A phenylalanine on one of the target's β-strands meets two parts of the starting binder at once, a helix and a short strand. The target is an oxidoreductase-family protein from Flavobacteriaceae with an NAD-binding Rossmann fold, and the binder is a 65-residue miniprotein.

Target sequence: MINFDKMNCKMGQKIRWGIIGLGNIAHNFVKDLAMVNDAEIIAVASRNIEKANQFASQYHVKQAFGSYESLLQCEEVDVVYIATPHTFHVSVALMAMNYKKNVLCEKPLGVNKDEVERMIACARENKVFLMEALWSRFNPAI

Starting binder: MKKEDFEKIIEKIKEIPKAKDYEEQSRKLREAFNEYYSQMSAVDYLEVINIAISLGLPVAVIDAQ

Predicted structure:
Amino acid sequence: MINFDKMNCKMGQKIRWGIIGLGNIAHNFVKDLAMVNDAEIIAVASRNIEKANQFASQYHVKQAFGSYESLLQCEEVDVVYIATPHTFHVSVALMAMNYKKNVLCEKPLGVNKDEVERMIACARENKVFLMEALWSRFNPAI
Amino acid sequence: MKKEDFEKIIEKIKEIPKAKDYEEQSRKLREAFNEYYSQMSAVDYLEVINIAISLGLPVAVIDAQ
Repeated sequence: MINFDKMNCKMGQKIRWGIIGLGNIAHNFVKDLAMVNDAEIIAVASRNIEKANQFASQYHVKQAFGSYESLLQCEEVDVVYIATPHTFHVSVALMAMNYKKNVLCEKPLGVNKDEVERMIACARENKVFLMEALWSRFNPAI
Repeated sequence: MKKEDFEKIIEKIKEIPKAKDYEEQSRKLREAFNEYYSQMSAVDYLEVINIAISLGLPVAVIDAQ
């Protein structure tokens, strides 16, 4: 019998992404993630529900939310990409991790060492993935 | 990224067992990203992240560069 932990690692299943913050960089994220095997975007959030609805319609995303917390309450979401304005990175990432969501957060991850250490400690406590996004250096793959 | 190099990083992260603790898992995953990061496209980067998440690996990684 296959090890139960290996079966729970979603082998052969899609990872379900949410997007928090729907500015210009989020459009690039959608295009890049569409090229990733075993990934799908199932939810998007903006503090402006009309912007969230327009984004979801444009990219055929199942759910749009007018608040970040509403997306984080969605059990189907495995990981969130955080592309809010810089001042919201730490607070939104901490909230996401407290909802047991894995996090890919746009740079800067925090404004100082203490903030980064708080985020790392939160990831450790919640046993979730946390990483800083780096694509400001890359072109998307075709 | 070369297919061979992509396969190497995937083999590295698949070998990160449920090690004795979070710190060892996090260190090994950070080291794997650091070794190969400079070769990754944005799509390569997301693919490796997506696989790491599917394997249940914890990571607290600041920019590898």

That phenylalanine is F129, part of a hydrophobic surface with I15, W17, L104 and M131. The binder lays its third helix across this surface, pairs its strand with the backbone of target L130, and reaches target R124 with its second helix.

Every structure here, and every gain, loss or tie, is a computational estimate. Each candidate adds mutations to the parent sequence, the best binder so far, and is compared with it. The mutations arrive together, so individual effects can only be inferred.

The first candidate carries L29K, I49L and A60Y, and ranks far worse. In the third helix, L49 keeps target L104, F129 and M131 but loses W17. K29 brings a charge up against target M131, while on the strand Y60 gives up the alanine's contact with target I120. Binder E23 also loses its salt bridge to R124.

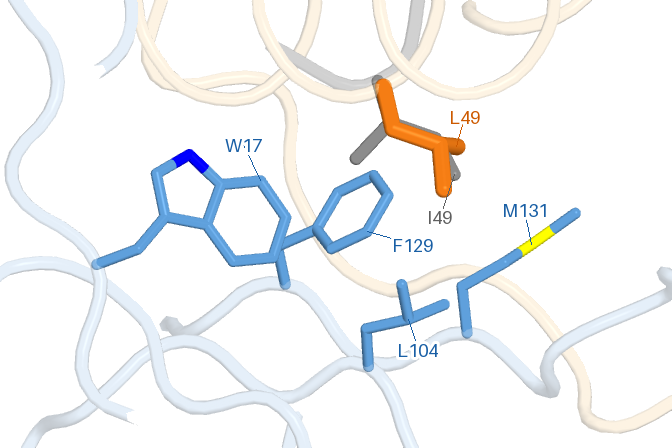
I49L beside target W17, L104, F129 and M131, with the old side chain gray, the new one orange and target residues blue. The close-ups each come from a single predicted structure, whose polar contacts are dashed; the discussion ignores those that don't recur across predictions.

With Y37T, N50V and I62T, the prediction holds level. T37, in the second helix, only grazes target L134 and R137, where the tyrosine rested firmly. V50 cannot make the asparagine's hydrogen bonds but still lies against target I15 and W17, and T62 trades target V116 for M131. Those hydrogen bonds look dispensable, although new contacts elsewhere may compensate.

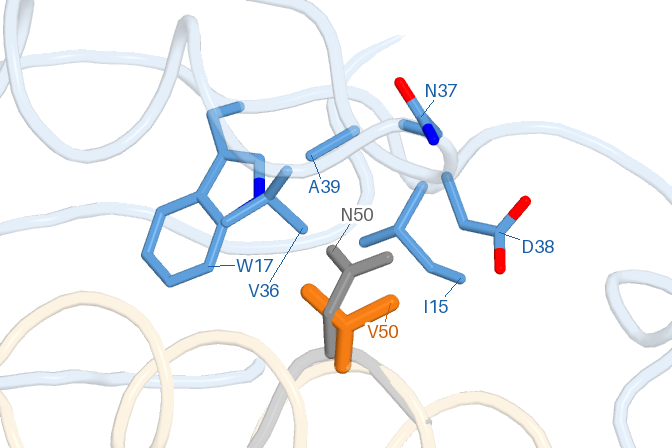
N50V among target I15, W17 and V36 through A39.

M40Q, Y45W and L55M come out behind. Binder positions 40 and 55 have little contact either way, which points to 45, in the third helix. The tyrosine lies against target M131 and W135 and hydrogen-bonds to the backbone of E132. The larger tryptophan merely brushes W135, suggesting that it fits this spot poorly.

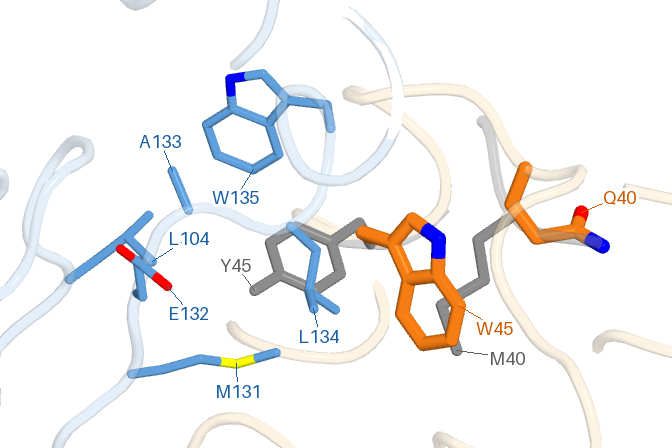
Y45W and M40Q, with target L104 and M131 through W135.

Next come I49D, A52N and V61T, which rank far worse. The binder cannot be placed reliably, so its new contacts are unknown. All three mutations add polarity near target F129 or M131. I49D is the likeliest problem, since burying a carboxylate among hydrophobic side chains strips away its water and offers nothing in return.

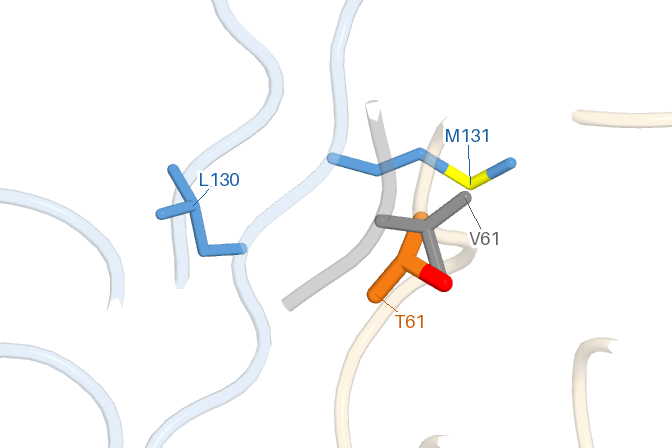
V61T near target L130 and M131, with the variant laid onto the earlier design's pose.

The combination of K18Y, A52E and L55G falls far behind. Y18, E52 and G55 only skim the target, at R124, F129 and C9 respectively, yet the E23 salt bridge and other contacts disappear. The local contacts explain little, though glycine may loosen the third helix and E52 puts a charge near a hydrophobic ring.

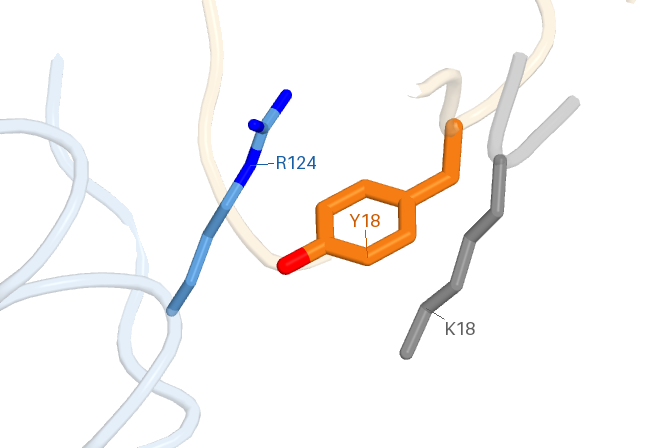
K18Y near target R124, with the old binder laid onto the new pose.

I9V, Y37L and I49V rank about even with the parent sequence. Binder position 9 is away from the interface, and L37 retains only target L134. V49 keeps target W17 and F129 while letting go of L104 and M131, so a smaller, β-branched hydrophobic residue appears acceptable here.

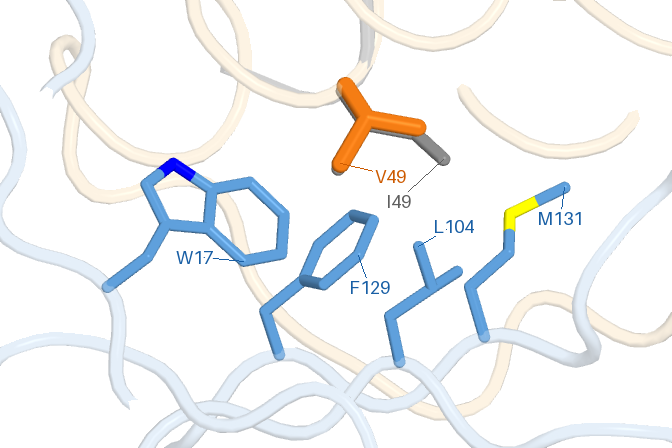
I49V with target W17, L104, F129 and M131.

A candidate with E23W, S41M and I53Y ranks far worse, and its position on the target is uncertain. S41 is a peripheral loop residue, but E23W removes the charge that pairs with target R124. I53Y puts a large ring where isoleucine nestles among target I15, V79, N102 and F129. Either change could be responsible.

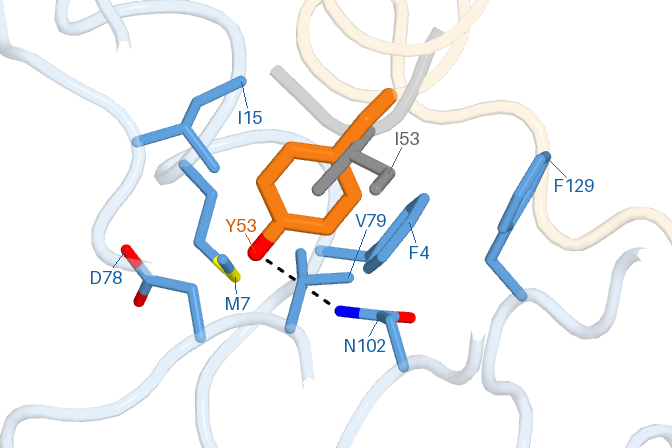
I53Y with target residues including I15, V79, N102 and F129.

M40F, S41D and Q65L leave the ranking essentially unchanged. In the loop before the third helix, F40 settles against target F138 and D41 against A141, while the terminal L65 finds target N112 and V116. The original residues had little or no contact, so extra contact at these edges seems to buy little.

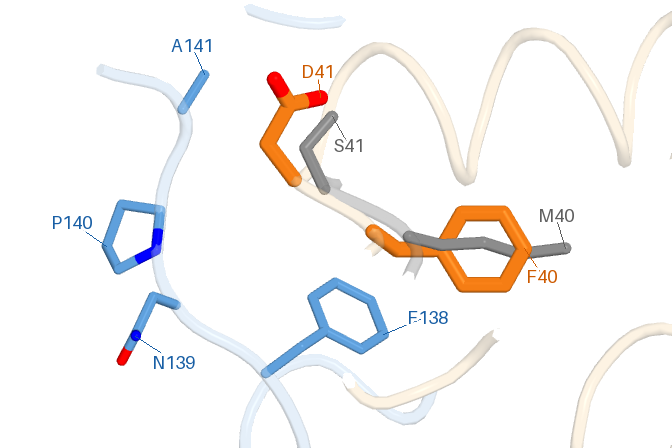
S41D and M40F beside target F138 through A141.

The prediction puts Y37E, I53H and L57V far behind. E37 gains a salt bridge to target R137, and V57, like the leucine, only grazes F129. H53 hydrogen-bonds to target N102 but abandons V79 and F129. Because position 37 has tolerated other residues, the lost hydrophobic fit at 53 is the stronger suspect.

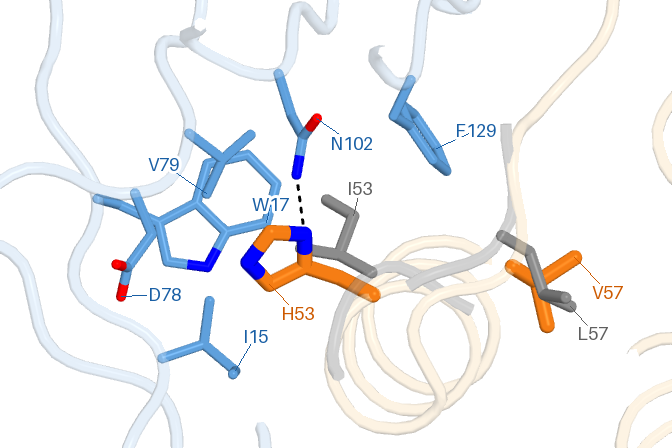
I53H and L57V with target I15, W17, D78, V79, N102 and F129.

F6M, S54R and V59A come out ahead. The serine at 54, late in the third helix, rested on target I15. Arginine keeps that contact, hydrogen-bonds to the backbone of Q13 and forms a salt bridge with D38, a good match for a long side chain with a charged tip.

M6 stays off the interface. A59 leaves target F129 and passes its backbone pairing with L130 to binder A60 as the binder shifts. R54 is an appealing explanation, but the shift may matter too. This candidate becomes the parent sequence.

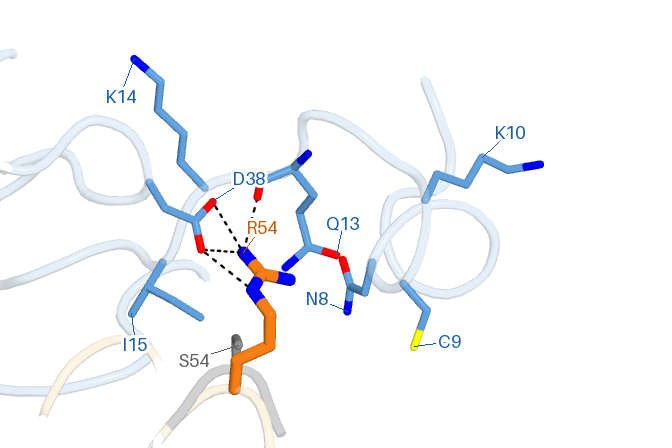
S54R with target residues including Q13, I15 and D38.

Adding Y22F, A42M and D63L produces a tie. In the second helix, F22 keeps target R124 and adds A123. M42 moves from target W135 to D32, and L63 replaces an acid near target E132 with contacts to M131 and L134. Binder I49 loses F129, so gains and losses may cancel.

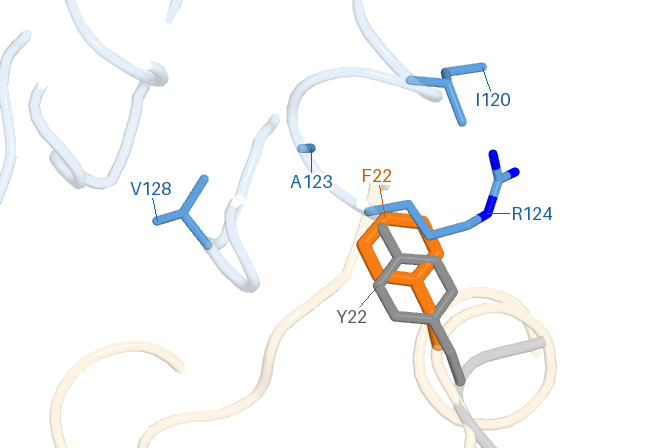
Y22F beside target I120, A123, R124 and V128.

Y37L, Y45F and P58L also rank alongside the parent sequence. L37 keeps target L134, and L58, just before the strand, leans on target K127 and V128. F45 loses the hydrogen bond to target E132 but preserves the contacts with M131, A133, L134 and W135. The size of the ring seems to matter more than its hydroxyl.

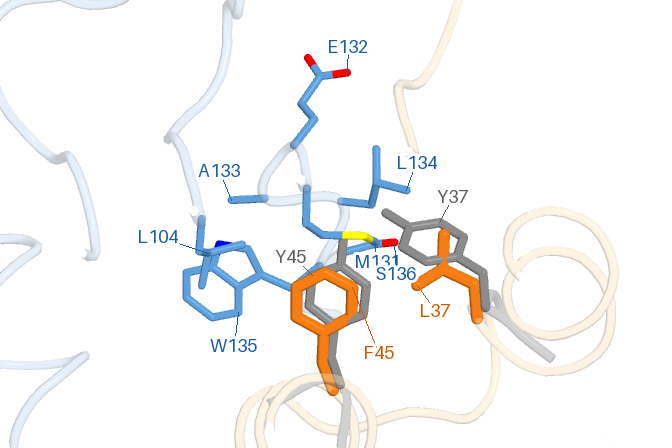
Y45F and Y37L with target L104 and M131 through S136.

The candidate bearing A42E, N50R and P58D ranks worse. R50 forms a salt bridge with target D38 but loses the hydrogen bond to W17, and D58 touches target K127. E42 stays against target W135 while bringing its negative charge close to D32. That repulsion, or crowding around position 50, may outweigh the new charge pair.

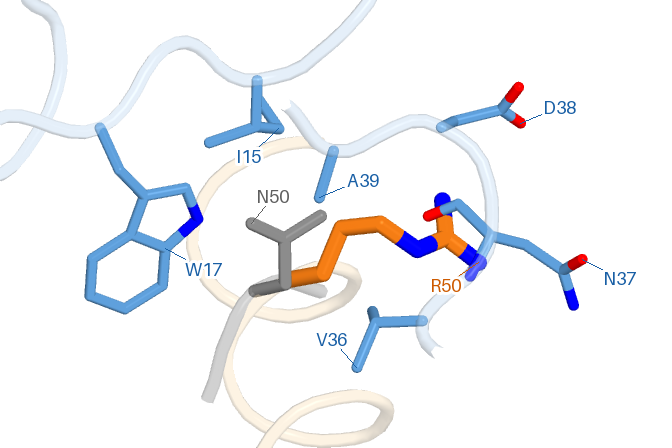
N50R with target I15, W17 and V36 through A39.

L29R, I53D and I62H come out far behind, with no dependable placement of the binder. L29 and I53 both rested on target F129, and I62 on L134. Making all three polar or charged plausibly costs much of the hydrophobic fit.

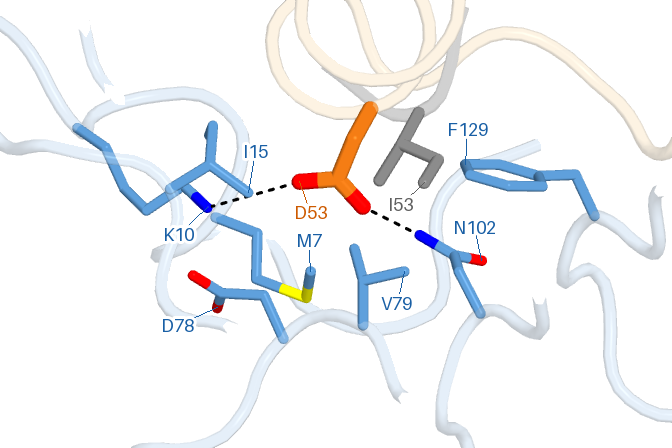
I53D with target residues including I15, D78, V79, N102 and F129.

For Y22Q, I53W and L57W, the ranking is far worse. Q22 still meets target R124, and W57 gains a firmer hold on F129. W53 behaves like the earlier histidine, hydrogen-bonding to target N102 while losing V79 and F129, and it drops W17 too. This hollow appears to suit a compact aliphatic side chain better than a ring.

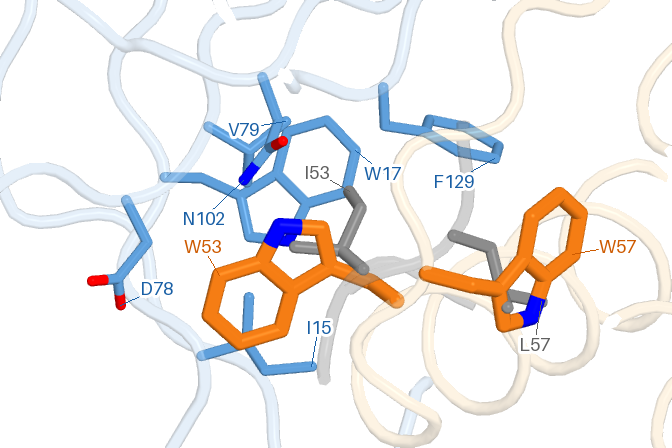
I53W and L57W with target I15, W17, D78, V79, N102 and F129.

Y22F, D63A and A64S rank better. F22 again adds target A123. In the tail, A63 removes the acid near target E132, hydrogen-bonds to that residue through its own backbone and touches L134, while S64 only brushes E132. Binder A59 now pairs with the backbones of V128 and L130.

The earlier tie also had Y22F, that strand pairing and no charge at 63. The difference may therefore lie in the small residue at 63, in S64, or in keeping alanine at 42. This candidate is the new parent sequence.

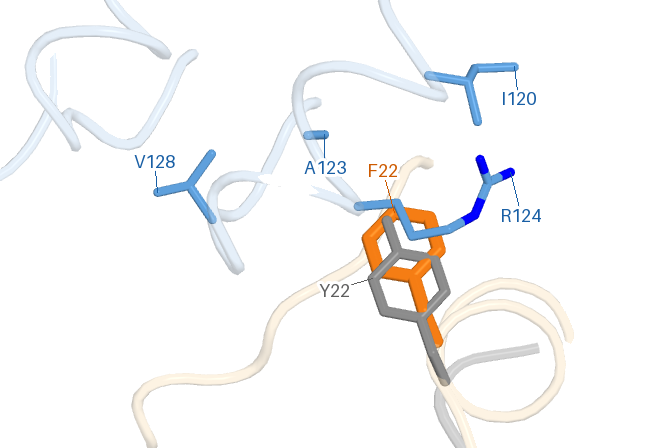
Y22F with target I120, A123, R124 and V128.

With N50F, A52W and A63E, the design drops far behind. F50 spreads onto target L33 and A39 but forfeits its hydrogen bonds, and W52 stays on F129. E63 pairs with target R137 while restoring a negative charge beside E132. Binder L46 loses target F29 and I49 loses W17, hinting that the added bulk unseats the helix.

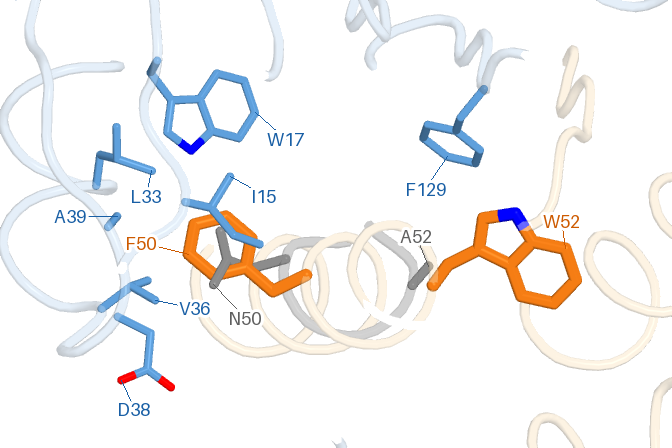
N50F and A52W with target residues including I15, W17, L33 and F129.

F22Q, E47W and N50F rank far worse. Q22 loosens its hold on target A123 and R124, W47 gains F4, V36 and N37, and F50 turns toward M11. The binder shifts, breaking the E23 salt bridge and pulling both I49 and I53 off target W17. Since valine was tolerated at 50, size is a likelier problem there than lost hydrogen bonds.

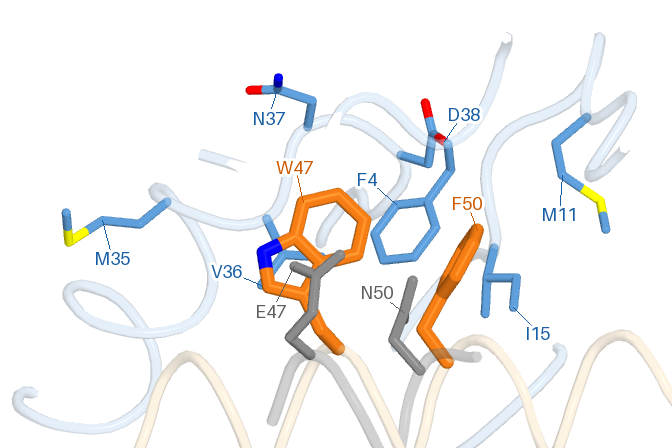
N50F and E47W with target residues including F4, M11, I15, V36 and D38.

M40R, A59Y and A63H land far behind in the prediction. R40 makes no lasting contact. Y59 lies against target I120 and L130 but gives up the alanine's backbone pairing, and H63 leaves target E132 and L134 for V116. Binder Y45 also loses W135. The larger side chains seem to push the strand into a less favorable register.

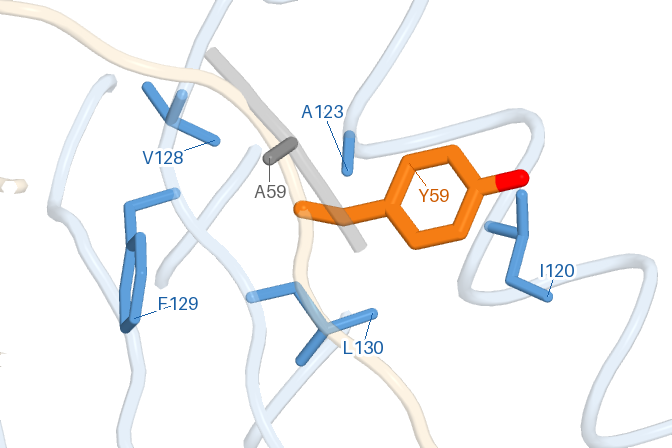
A59Y with target I120, A123, V128, F129 and L130.

The best design overall carries F6M, Y22F, S54R, V59A, D63A and A64S. It ranks far better than the starting binder, and its interface is predicted with confidence.

Final binder: MKKEDMEKIIEKIKEIPKAKDFEEQSRKLREAFNEYYSQMSAVDYLEVINIAIRLGLPAAVIASQ

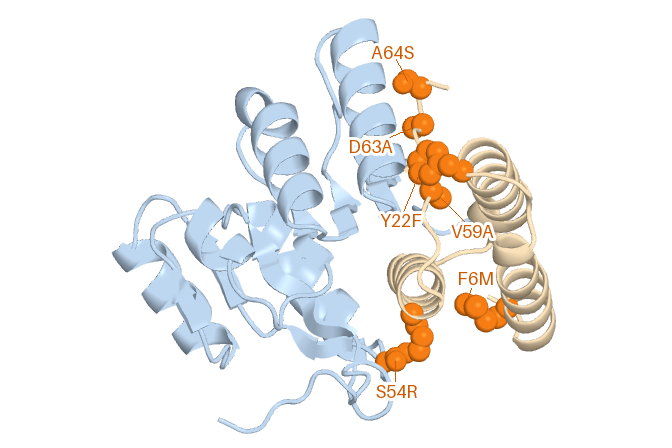
The final complex, with the target pale blue, the binder pale orange and side chains that differ from the start as orange spheres.

The predictions favor a binder that covers the target's hydrophobic surface with modestly sized side chains on its third helix. That means isoleucine at 53 among target I15, W17, V79 and F129, isoleucine or valine at 49, and tyrosine or phenylalanine at 45 against target M131 and W135. Binder L46, never varied, covers target F29 and L33. Position 50 accepts asparagine or valine, while L29 and A52 flank target F129.

Around this core, the favored design has R54 paired with target D38, E23 paired with target R124, and F22 against target A123. Alanines at 59, 60 and 63 appear to let the strand and tail lie close to the target's backbone from V128 to E132. Binder positions 37, 40 and 41 are more forgiving.

The changes to avoid, as far as these combined mutations show, are charges at 29, 49, 52 or 53, large rings at 50, 52, 53, 59 or 60, tryptophan at 45, and acids beside target D32 or E132. In these models, a new salt bridge or hydrogen bond does not make up for disturbing the hydrophobic fit.